The target was a YCII-related domain-containing protein.

Target sequence: MQYALLIYGDEKAWEARDEQDRKATMEAHAKYAGLLQSRGAMLGGKELTNSSTATTVRNSGDVGVTDGPYAETAEQLGGFYLIEAPDLDAAIELAKQLPEPIVEVRPIVDNPEM

Starting nanobody (VHH) sequence: QVQLVESGGALVQPGGSLRLSCAASGFTLSYVQSRWYRQAPGKEREWVAYINSDGDITSYEDSVKGRFTISRDDARNTVYLQMNSLKPEDTAVYYCAKLDQIKVFDFRTSWGQGTQVTVSS

The two are predicted to dock like this:
Amino acid sequence: MQYALLIYGDEKAWEARDEQDRKATMEAHAKYAGLLQSRGAMLGGKELTNSSTATTVRNSGDVGVTDGPYAETAEQLGGFYLIEAPDLDAAIELAKQLPEPIVEVRPIVDNPEM
Amino acid sequence: QVQLVESGGALVQPGGSLRLSCAASGFTLSYVQSRWYRQAPGKEREWVAYINSDGDITSYEDSVKGRFTISRDDARNTVYLQMNSLKPEDTAVYYCAKLDQIKVFDFRTSWGQGTQVTVSS
């Protein structure tokens, strides 16, 4: 079964990291990806740019296009891992080891082609 | 230019053995973790085996454990999959793969072209 591990955080705190902190964070994620790979759980991961670069399109009625993210919140979606796990409990255990403070575990819709 | 080239796939009888090779160019295998995947007709690609960058940690999907062995020859920049006691269920295209870290948690998988393994009487 596939799960998304959605990473949320304070973008100001992420941007305030110095070079040493960024390197330490990168190494922590490299180690986490190695854990996922050693279990055959790694499907992918993507890091998003700052929410200030987002564009929101609304297709209900007339098409609307606005600058910025859909929700203006303190924590913004910063990226995600896609993982393979046997069940939700296993996905949660993998999420607990992810080196970020806020991770939403979201099951991906089951598809025979996936 | 980064390339992964699999070879060694063949038609074999049940109970037989094959050794697959994945030759790498444009990068050094001992700097990366390597994996084998397979894809049977009409199925999703599934993980088979893993070897870490140091070459001292390996792991396997349950259905191949004890039958398949991943290894690496750093001098030839090649990763291998030794497949023993082959079963019809092992019939698939086999791919080698490496994972690159692009950003903090942005990763890209590089795949080979695949090599066909067919197990039938």
């Amino acid at each position: 079964m596939q799960y998304a591990l959605l990473i949320y955080g304070d973008e100001k705190a992420w941007e305030a990291r110095d070079e040493q902190d960024r390197k330490a964070t990168m190494e922590a994620h490299a180690k986490y990806a190695g854990l996922l790979q050693s279990r055959g759980a790694m499907l992918g991961g993507k890091e998003l740019t700052n929410s200030s670069t987002a564009t929101t399109v609304r297709n209900s009625g007339d098409v609307g296009v606005t600058d910025g993210p859909y929700a203006e919140t303190a924590e913004q979606l910063g990226g995600f891992y896609l993982i393979e796990a046997p069940d939700l409990d296993a996905a949660i255990e993998l999420a607990k080891q992810l080196p970020e403070p806020i991770v939403e575990v979201r099951p991906i819709v089951d598809n025979p082609e996936m | 230019q980064v390339q992964l080239v699999e070879s060694g796939g063949a038609l074999v009888q049940p109970g037989g053995s094959l050794r697959l090779s994945c030759a790498a160019s444009g990068f050094t295998l001992s700097y990366v973790q390597s994996r084998w995947y397979r894809q049977a007709p009409g199925k999703e690609r599934e993980w088979v085996a893993y070897i870490n960058s140091d070459g001292d940690i390996t792991s396997y999907e349950d259905s191949v454990k004890g039958r398949f062995t991943i290894s690496r020859d750093d001098a030839r920049n090649t990763v291998y999959l030794q497949m023993n006691s082959l079963k019809p269920e092992d019939t698939a295209v086999y791919y080698c793969a490496k994972l690159d870290q692009i950003k903090v948690f942005d990763f890209r998988t590089s795949w080979g072209q695949g090599t066909q393994v067919t197990v039938s009487s």

All structures and binding effects described here were predicted by computation, and none was measured.

## Round 1: position 35

The change p.Arg35His, in the binder's CDR1 (numbered sequentially along the chain), reduced predicted binding relative to the starting design. A long, positively charged side chain became a shorter, mostly neutral ring. Neither design could be placed reliably on the target, so no contact explained the difference, and the starting design remained the current lead.

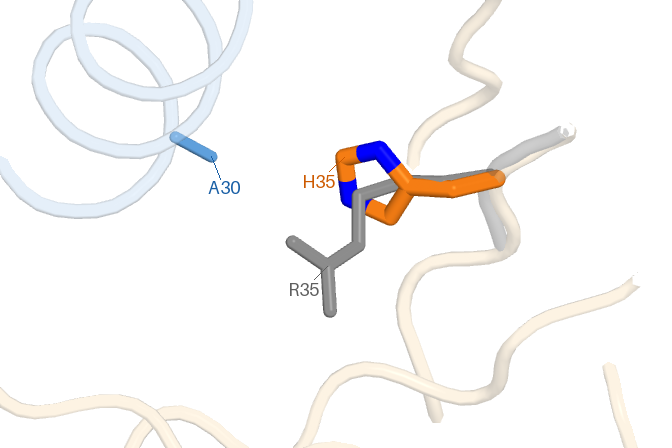
Binder change p.Arg35His near target Ala30, with the old binder laid onto the new pose, the old side chain in gray, the new one in orange and the target in blue. The close-ups each come from a single predicted structure, whose polar contacts are dashed; only those that persist from model to model count as bonds in the text.

## Round 2: positions 59, 101, 106 and 107

Together, p.Ser59Gln/p.Gln101Leu/p.Asp106Leu/p.Phe107His were computed to be unfavorable. They lengthened a CDR2 side chain, replaced two polar CDR3 residues with leucine and made the ring at 107 more polar. The binding geometry stayed uncertain, and the set was dropped.

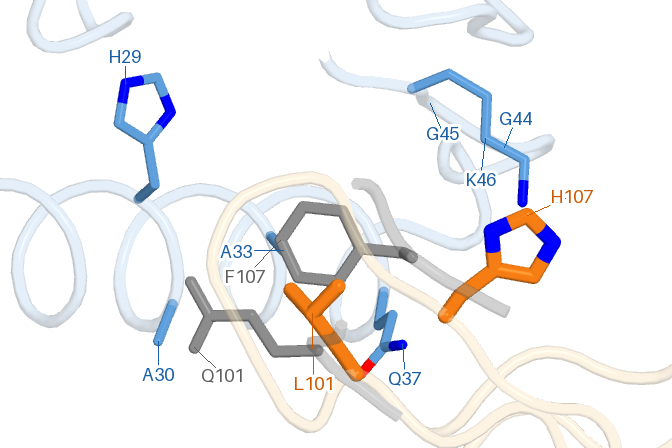
Changes p.Phe107His and p.Gln101Leu, with target residues including His29, Ala33, Gln37 and Lys46.

## Round 3: position 107

With p.Phe107Met, the binder was less likely to bind, by the model. Methionine kept this CDR3 position hydrophobic but traded a flat ring for a flexible chain. No dependable pose emerged to explain the result, and Phe107 stayed.

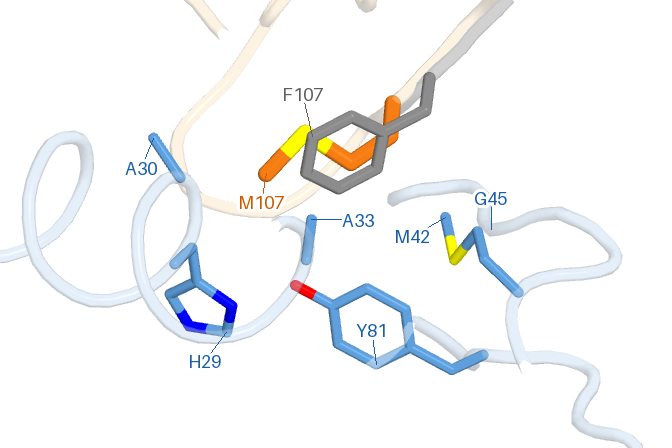
Change p.Phe107Met, shown with target His29, Ala33, Met42 and Tyr81.

## Round 4: positions 35, 50, 101 and 103

The combination p.Arg35Asn/p.Tyr50Leu/p.Gln101Trp/p.Lys103Ser was predicted to weaken binding. It removed positive charges from CDR1 and CDR3, took an aromatic ring out of CDR2 and added one to CDR3. Contacts remained undefined, and the current lead was kept.

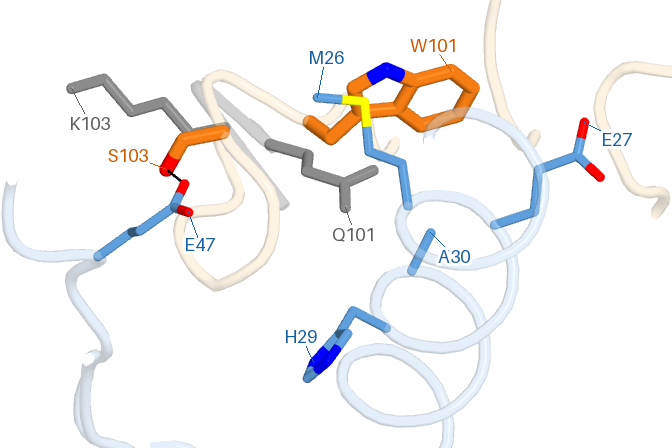
Changes p.Gln101Trp and p.Lys103Ser near target Met26, Glu27, His29 and Glu47.

## Round 5: position 107

Predicted binding was reduced by p.Phe107Asn. A small polar amide replaced the hydrophobic ring in CDR3, but without a reliable complex the loss could not be traced to any interaction. The change was discarded.

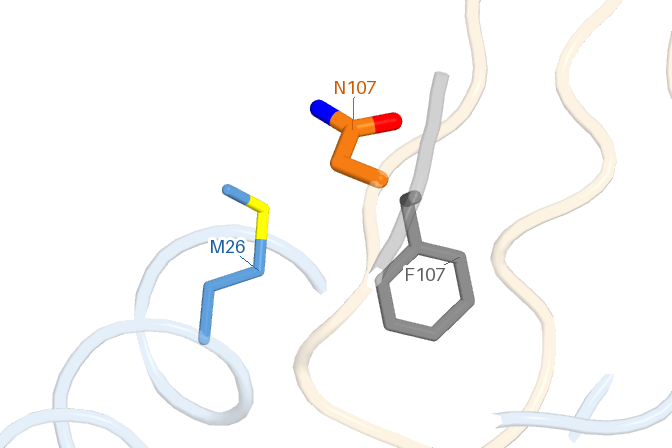
Change p.Phe107Asn near target Met26, with the old binder superimposed on the new pose.

## Round 6: positions 50, 104, 106 and 107

The set p.Tyr50Met/p.Val104Asp/p.Asp106Asn/p.Phe107Tyr was computed to be unfavorable and was not kept. It moved a negative charge along CDR3 from 106 to 104, added a hydroxyl at 107 and removed a CDR2 ring. The binder still had no settled position, leaving the cause unknown.

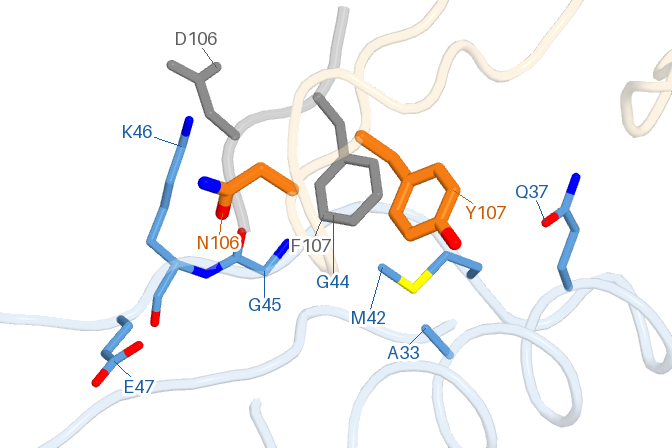
Changes p.Phe107Tyr and p.Asp106Asn near target Met42, Gly45, Lys46 and Glu47, with the old binder overlaid on the new pose.

## Round 7: position 106

The CDR3 change p.Asp106Arg reduced predicted binding. It reversed the charge and lengthened the side chain, but neither structure was certain enough to identify a partner on the target. Asp106 was retained.

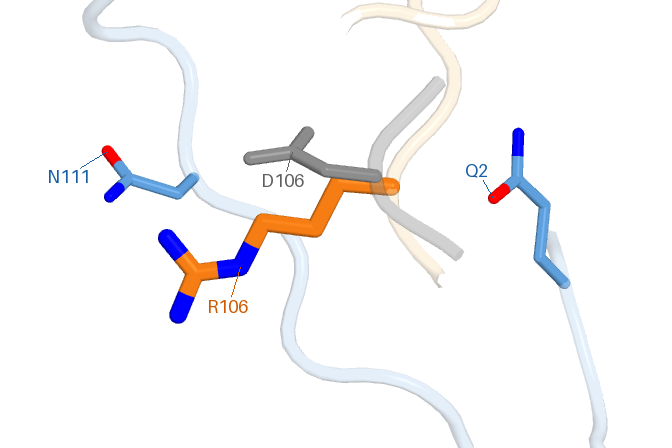
Change p.Asp106Arg with target Gln2 and Asn111, the old binder laid onto the new pose.

## Round 8: position 107

Tried alone, p.Phe107Tyr was predicted to weaken binding. Tyrosine preserved the ring and added only a hydroxyl, yet like methionine and asparagine it fell short of phenylalanine. There were no trustworthy contacts to interpret, and the starting design remained the current lead.

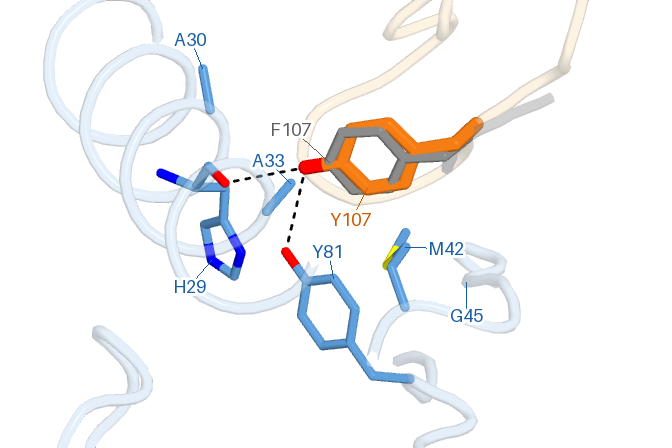
Change p.Phe107Tyr beside target His29, Ala33, Met42 and Tyr81.

## Round 9: position 104

The change p.Val104Trp greatly improved predicted binding. The previously unplaced binder now adopted a well-defined pose. In CDR3, Trp104 lay against target Trp14, Arg17, Arg22, Thr25, Met26 and His29, a mostly helical patch. Its side chain hydrogen-bonded to the backbone of target Arg22, and its own backbone to target Glu47.

The broad indole probably reached across a surface that valine was too small to cover, while supplying a hydrogen-bond donor that valine's side chain lacks. This variant became the current lead.

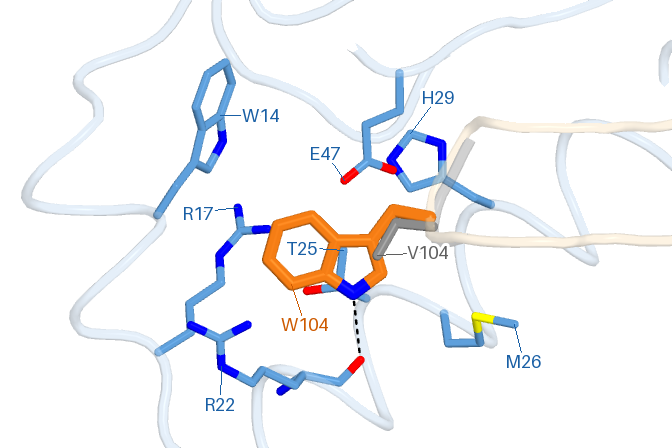
Change p.Val104Trp among target Trp14, Arg17, Arg22, Thr25, Met26, His29 and Glu47.

## Round 10: position 101

After p.Gln101Val, the binder was far less likely to bind, by the model. In the current lead, CDR3 Gln101 rested against the target's helical Met26 and Ala30 and hydrogen-bonded to the Met26 backbone. With valine, the defined pose was lost. Its short, branched side chain could not form that bond and probably lacked the reach to pack, so Gln101 stayed.

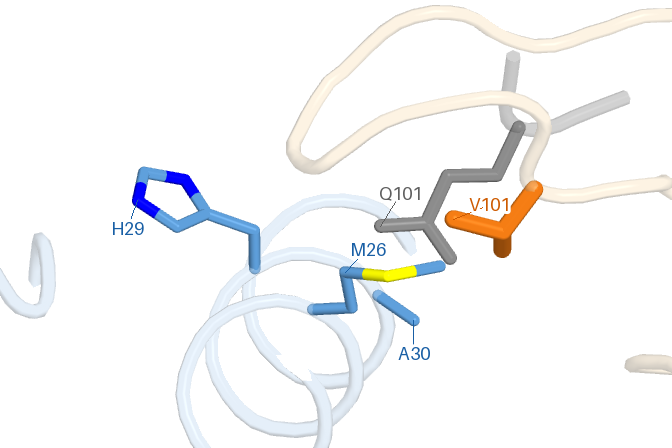
Change p.Gln101Val next to target Met26, His29 and Ala30.

## Round 11: position 107

The change p.Phe107Val was computed to be strongly unfavorable. Phe107 had nestled against target Ala33, Met42 and Tyr81, with a main-chain hydrogen bond to the strand residue Gly45. The valine variant could no longer be placed reliably and was dropped. The ring probably filled a hydrophobic space between helix and sheet that valine could not.

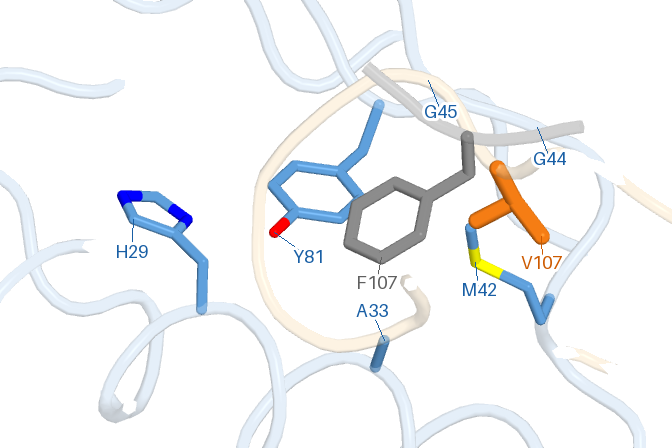
Change p.Phe107Val near target Ala33, Met42, Gly45 and Tyr81, with the variant laid onto the earlier design's pose.

## Round 12: position 33

In CDR1, p.Gln33Asp was predicted to strengthen binding greatly. Binder Gln33 had packed against and hydrogen-bonded to target Gln37, whereas Asp33 only grazed target Gly34 and Gln37. These lighter contacts did not explain the gain, although a shorter, charged side chain may have fitted more easily beside the helix. The current lead now carried Asp33 and Trp104.

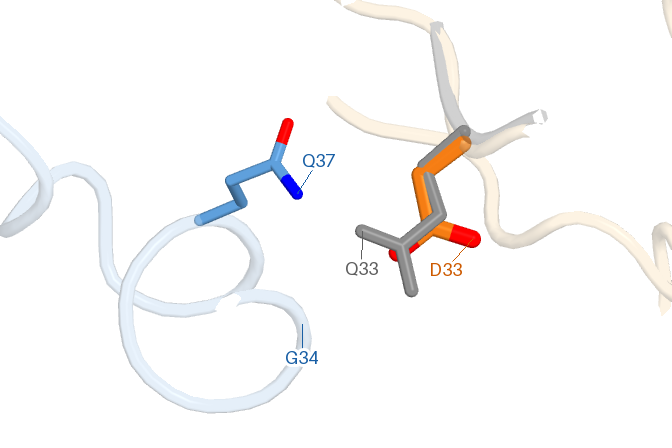
Change p.Gln33Asp beside target Gly34 and Gln37.

## Round 13: position 105

Predicted binding was sharply reduced by p.Phe105Leu. In CDR3, Phe105 had contacted target His29 and the strand residues Ile7, Glu47, Gly78, Gly79 and Tyr81. Leucine kept the backbone pairing with target Lys46 and added packing against Lys46 and Phe80, but lost His29, Gly78 and its backbone hydrogen bond to Glu47.

Nearby, binder Trp104 gave up target Trp14 and Arg17 for new contacts with Glu47, and binder Lys103 lost its salt bridge to Glu47. The flat ring may therefore have helped position its neighbors. Phe105 was kept.

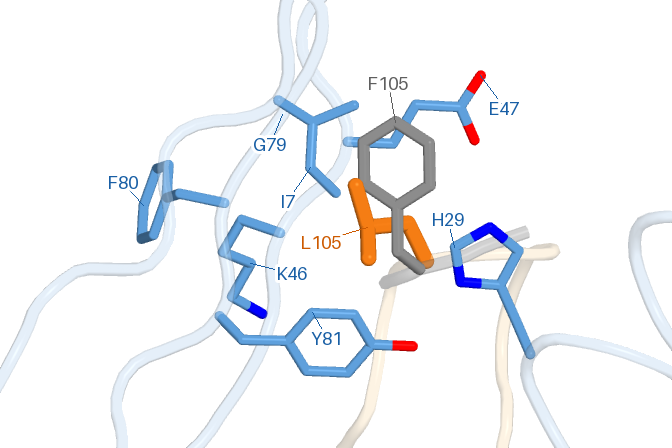
Change p.Phe105Leu with target Ile7, His29, Lys46, Glu47, Phe80 and Tyr81.

## Round 14: positions 31, 56, 102 and 103

The combination p.Tyr31Asn/p.Asp56Gly/p.Ile102Leu/p.Lys103Gly improved predicted binding. Positions 31 in CDR1 and 56 in CDR2 had no persistent target contact before or after. In CDR3, Leu102 brushed target Met26, where isoleucine had made no lasting contact. Gly103 only skimmed target Met26 and Glu47, giving up lysine's packing and salt bridge with Glu47, and binder Asp106 stopped packing against target Lys46.

The contacts offered no clear reason for the gain. Glycine might have eased the loop's turn, but no change was isolated. All four were carried into the current lead.

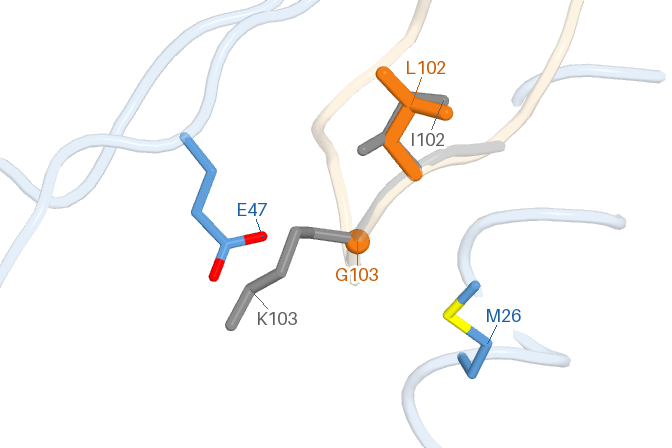
Changes p.Lys103Gly and p.Ile102Leu near target Met26 and Glu47.

## Round 15: position 53

With p.Ser53Gly, predicted binding was essentially unchanged. Neither residue at this CDR2 position engaged the target consistently, so the hydroxyl probably contributed little to the interface. The current lead kept Ser53.

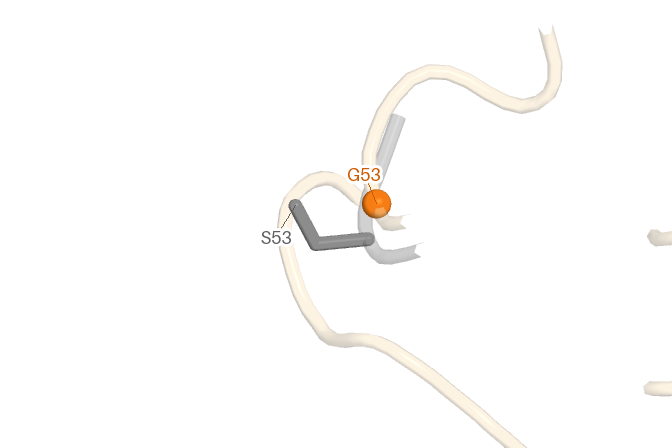
Change p.Ser53Gly, with no target residue close enough to be drawn.

## Round 16: position 57

The change p.Ile57Asp was computed to be roughly neutral. Exchanging a hydrophobic side chain for an acidic one probably mattered little because neither made sustained contact with the target from this part of CDR2. It was not carried forward.

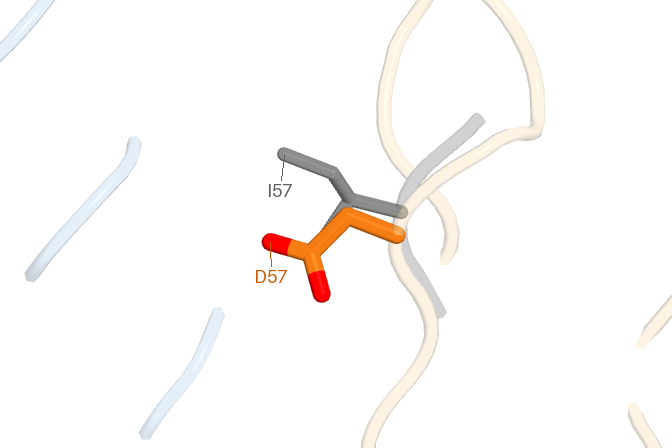
Change p.Ile57Asp, with the target too distant to appear.

## Round 17: positions 101, 104, 106 and 107

The CDR3 set p.Gln101Met/p.Trp104Val/p.Asp106Thr/p.Phe107Tyr made the binder much less likely to bind, by the model. It removed the side chains that hydrogen-bonded to the backbones of target Met26 and Arg22, along with the indole's broad packing and the charge that paired binder Asp106 with target Lys46. It also added a hydroxyl to the ring that had faced target Ala33, Met42 and Tyr81.

No reliable pose remained, and the set was rejected. Round 9 suggested that losing tryptophan contributed, but the individual effects could not be separated.

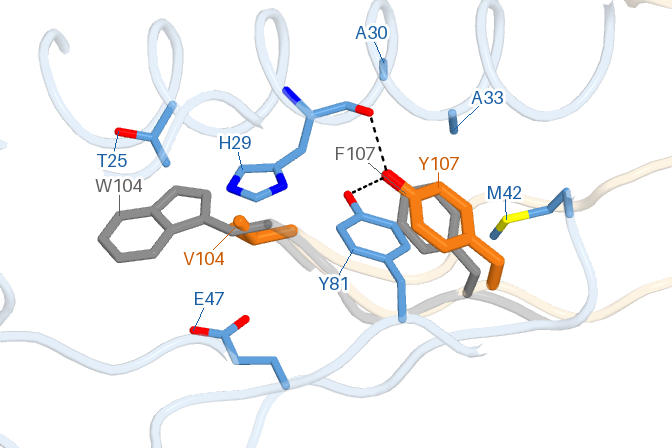
Changes p.Trp104Val and p.Phe107Tyr with target Thr25, His29, Ala33, Met42, Glu47 and Tyr81.

## Round 18: positions 33, 56, 103 and 104

Together, p.Asp33Glu/p.Gly56Asp/p.Gly103Lys/p.Trp104Pro were predicted to weaken binding severely. Asp33 hydrogen-bonded to target Gln37 in the current lead, and Glu33 did likewise, while position 56 stayed out of contact. Lys103 packed against target Glu47 without restoring the salt bridge. Pro104 touched target Thr25, Met26 and His29 but lost Trp14, Arg17, Arg22 and the hydrogen bonds that tryptophan had made.

Elsewhere, binder Phe105 and Asp106 gained packing against target Lys46, and framework Trp47 lost target Ser38. Proline has neither an indole nor a backbone NH, which plausibly mattered, though it was not tested alone. The current lead stood.

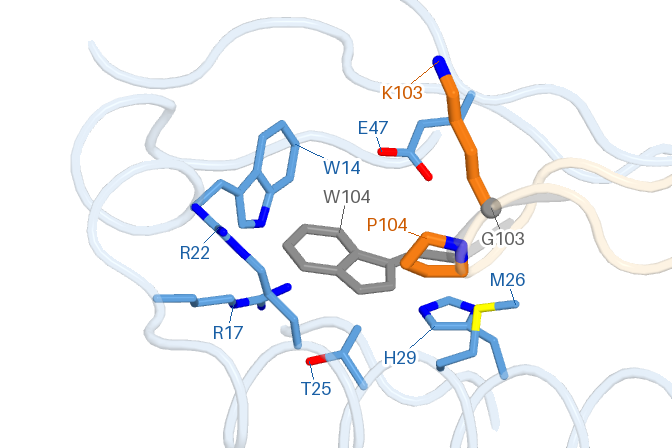
Changes p.Trp104Pro and p.Gly103Lys among target Trp14, Arg17, Arg22, Met26 and Glu47.

## Round 19: position 105

The change p.Phe105Ile was computed to be highly unfavorable and was discarded. Isoleucine retained most of the ring's partners and the backbone pairing with target Lys46, and added packing against Lys46 and Phe80. Like leucine, however, it lost target Gly78 and the backbone hydrogen bond to Glu47.

Binder Trp104 again changed partners, losing target Arg17 and Arg22, including the hydrogen bond to the latter, and gaining contacts with His29 and Glu47. Both aliphatic replacements thus suggested that position 105 depended on aromatic shape as well as hydrophobicity.

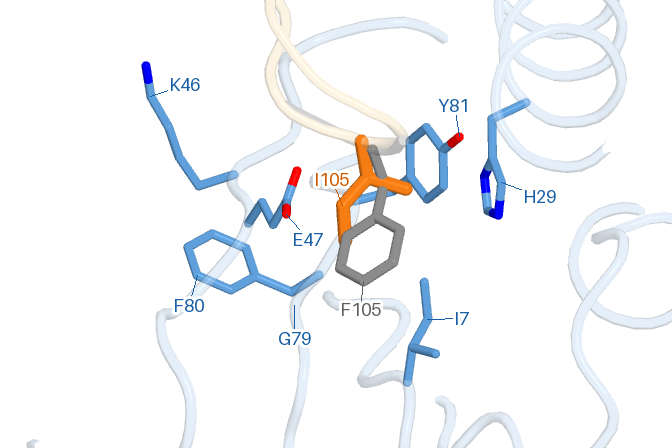
Change p.Phe105Ile with target Ile7, His29, Lys46, Glu47, Phe80 and Tyr81.

## Final design and what the predictions favored

The best design was the one from round 14, carrying p.Tyr31Asn/p.Gln33Asp/p.Asp56Gly/p.Ile102Leu/p.Lys103Gly/p.Val104Trp. Its predicted binding was greatly improved over the start, and its interface was modelled with confidence.

Final sequence: QVQLVESGGALVQPGGSLRLSCAASGFTLSNVDSRWYRQAPGKEREWVAYINSDGGITSYEDSVKGRFTISRDDARNTVYLQMNSLKPEDTAVYYCAKLDQLGWFDFRTSWGQGTQVTVSS

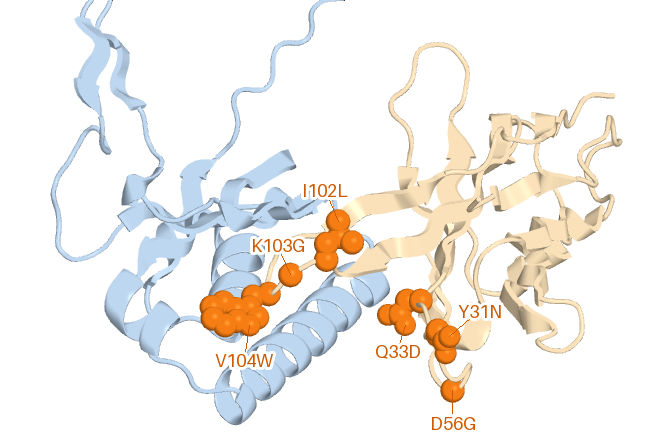
The whole final complex, with the target in pale blue, the binder in pale orange and the side chains that differ from the start as orange spheres.

The predictions favored an aromatic CDR3 spanning the target's helices and sheet, with its backbone hydrogen-bonded along target Gly45 to Glu47. Position 104 did best with tryptophan against the patch around target Trp14, Arg22 and Met26. Phenylalanine was preferred both at 105, over target Ile7, Gly78 and Gly79, and at 107, against target Ala33, Met42 and Tyr81. Binder Gln101 supplied a long polar side chain that reached the target's Met26 backbone, and the acidic Asp106 paired with target Lys46, although that salt bridge was never tested alone in a defined pose.

Outside CDR3, the short, acidic aspartate was favored over glutamine at binder position 33, beside target Gln37. Binder Arg35, Trp47, Tyr50, Ser59 and Leu99 completed the interface around target Gln37 to Met42, with their individual contributions unresolved.

The predictions argued against aliphatic replacements at 105 or 107, valine at 101 and small residues at 104. They tolerated the changes tried at the noncontacting positions 53 and 57 and, within a combined change, the loss of the Lys103 salt bridge.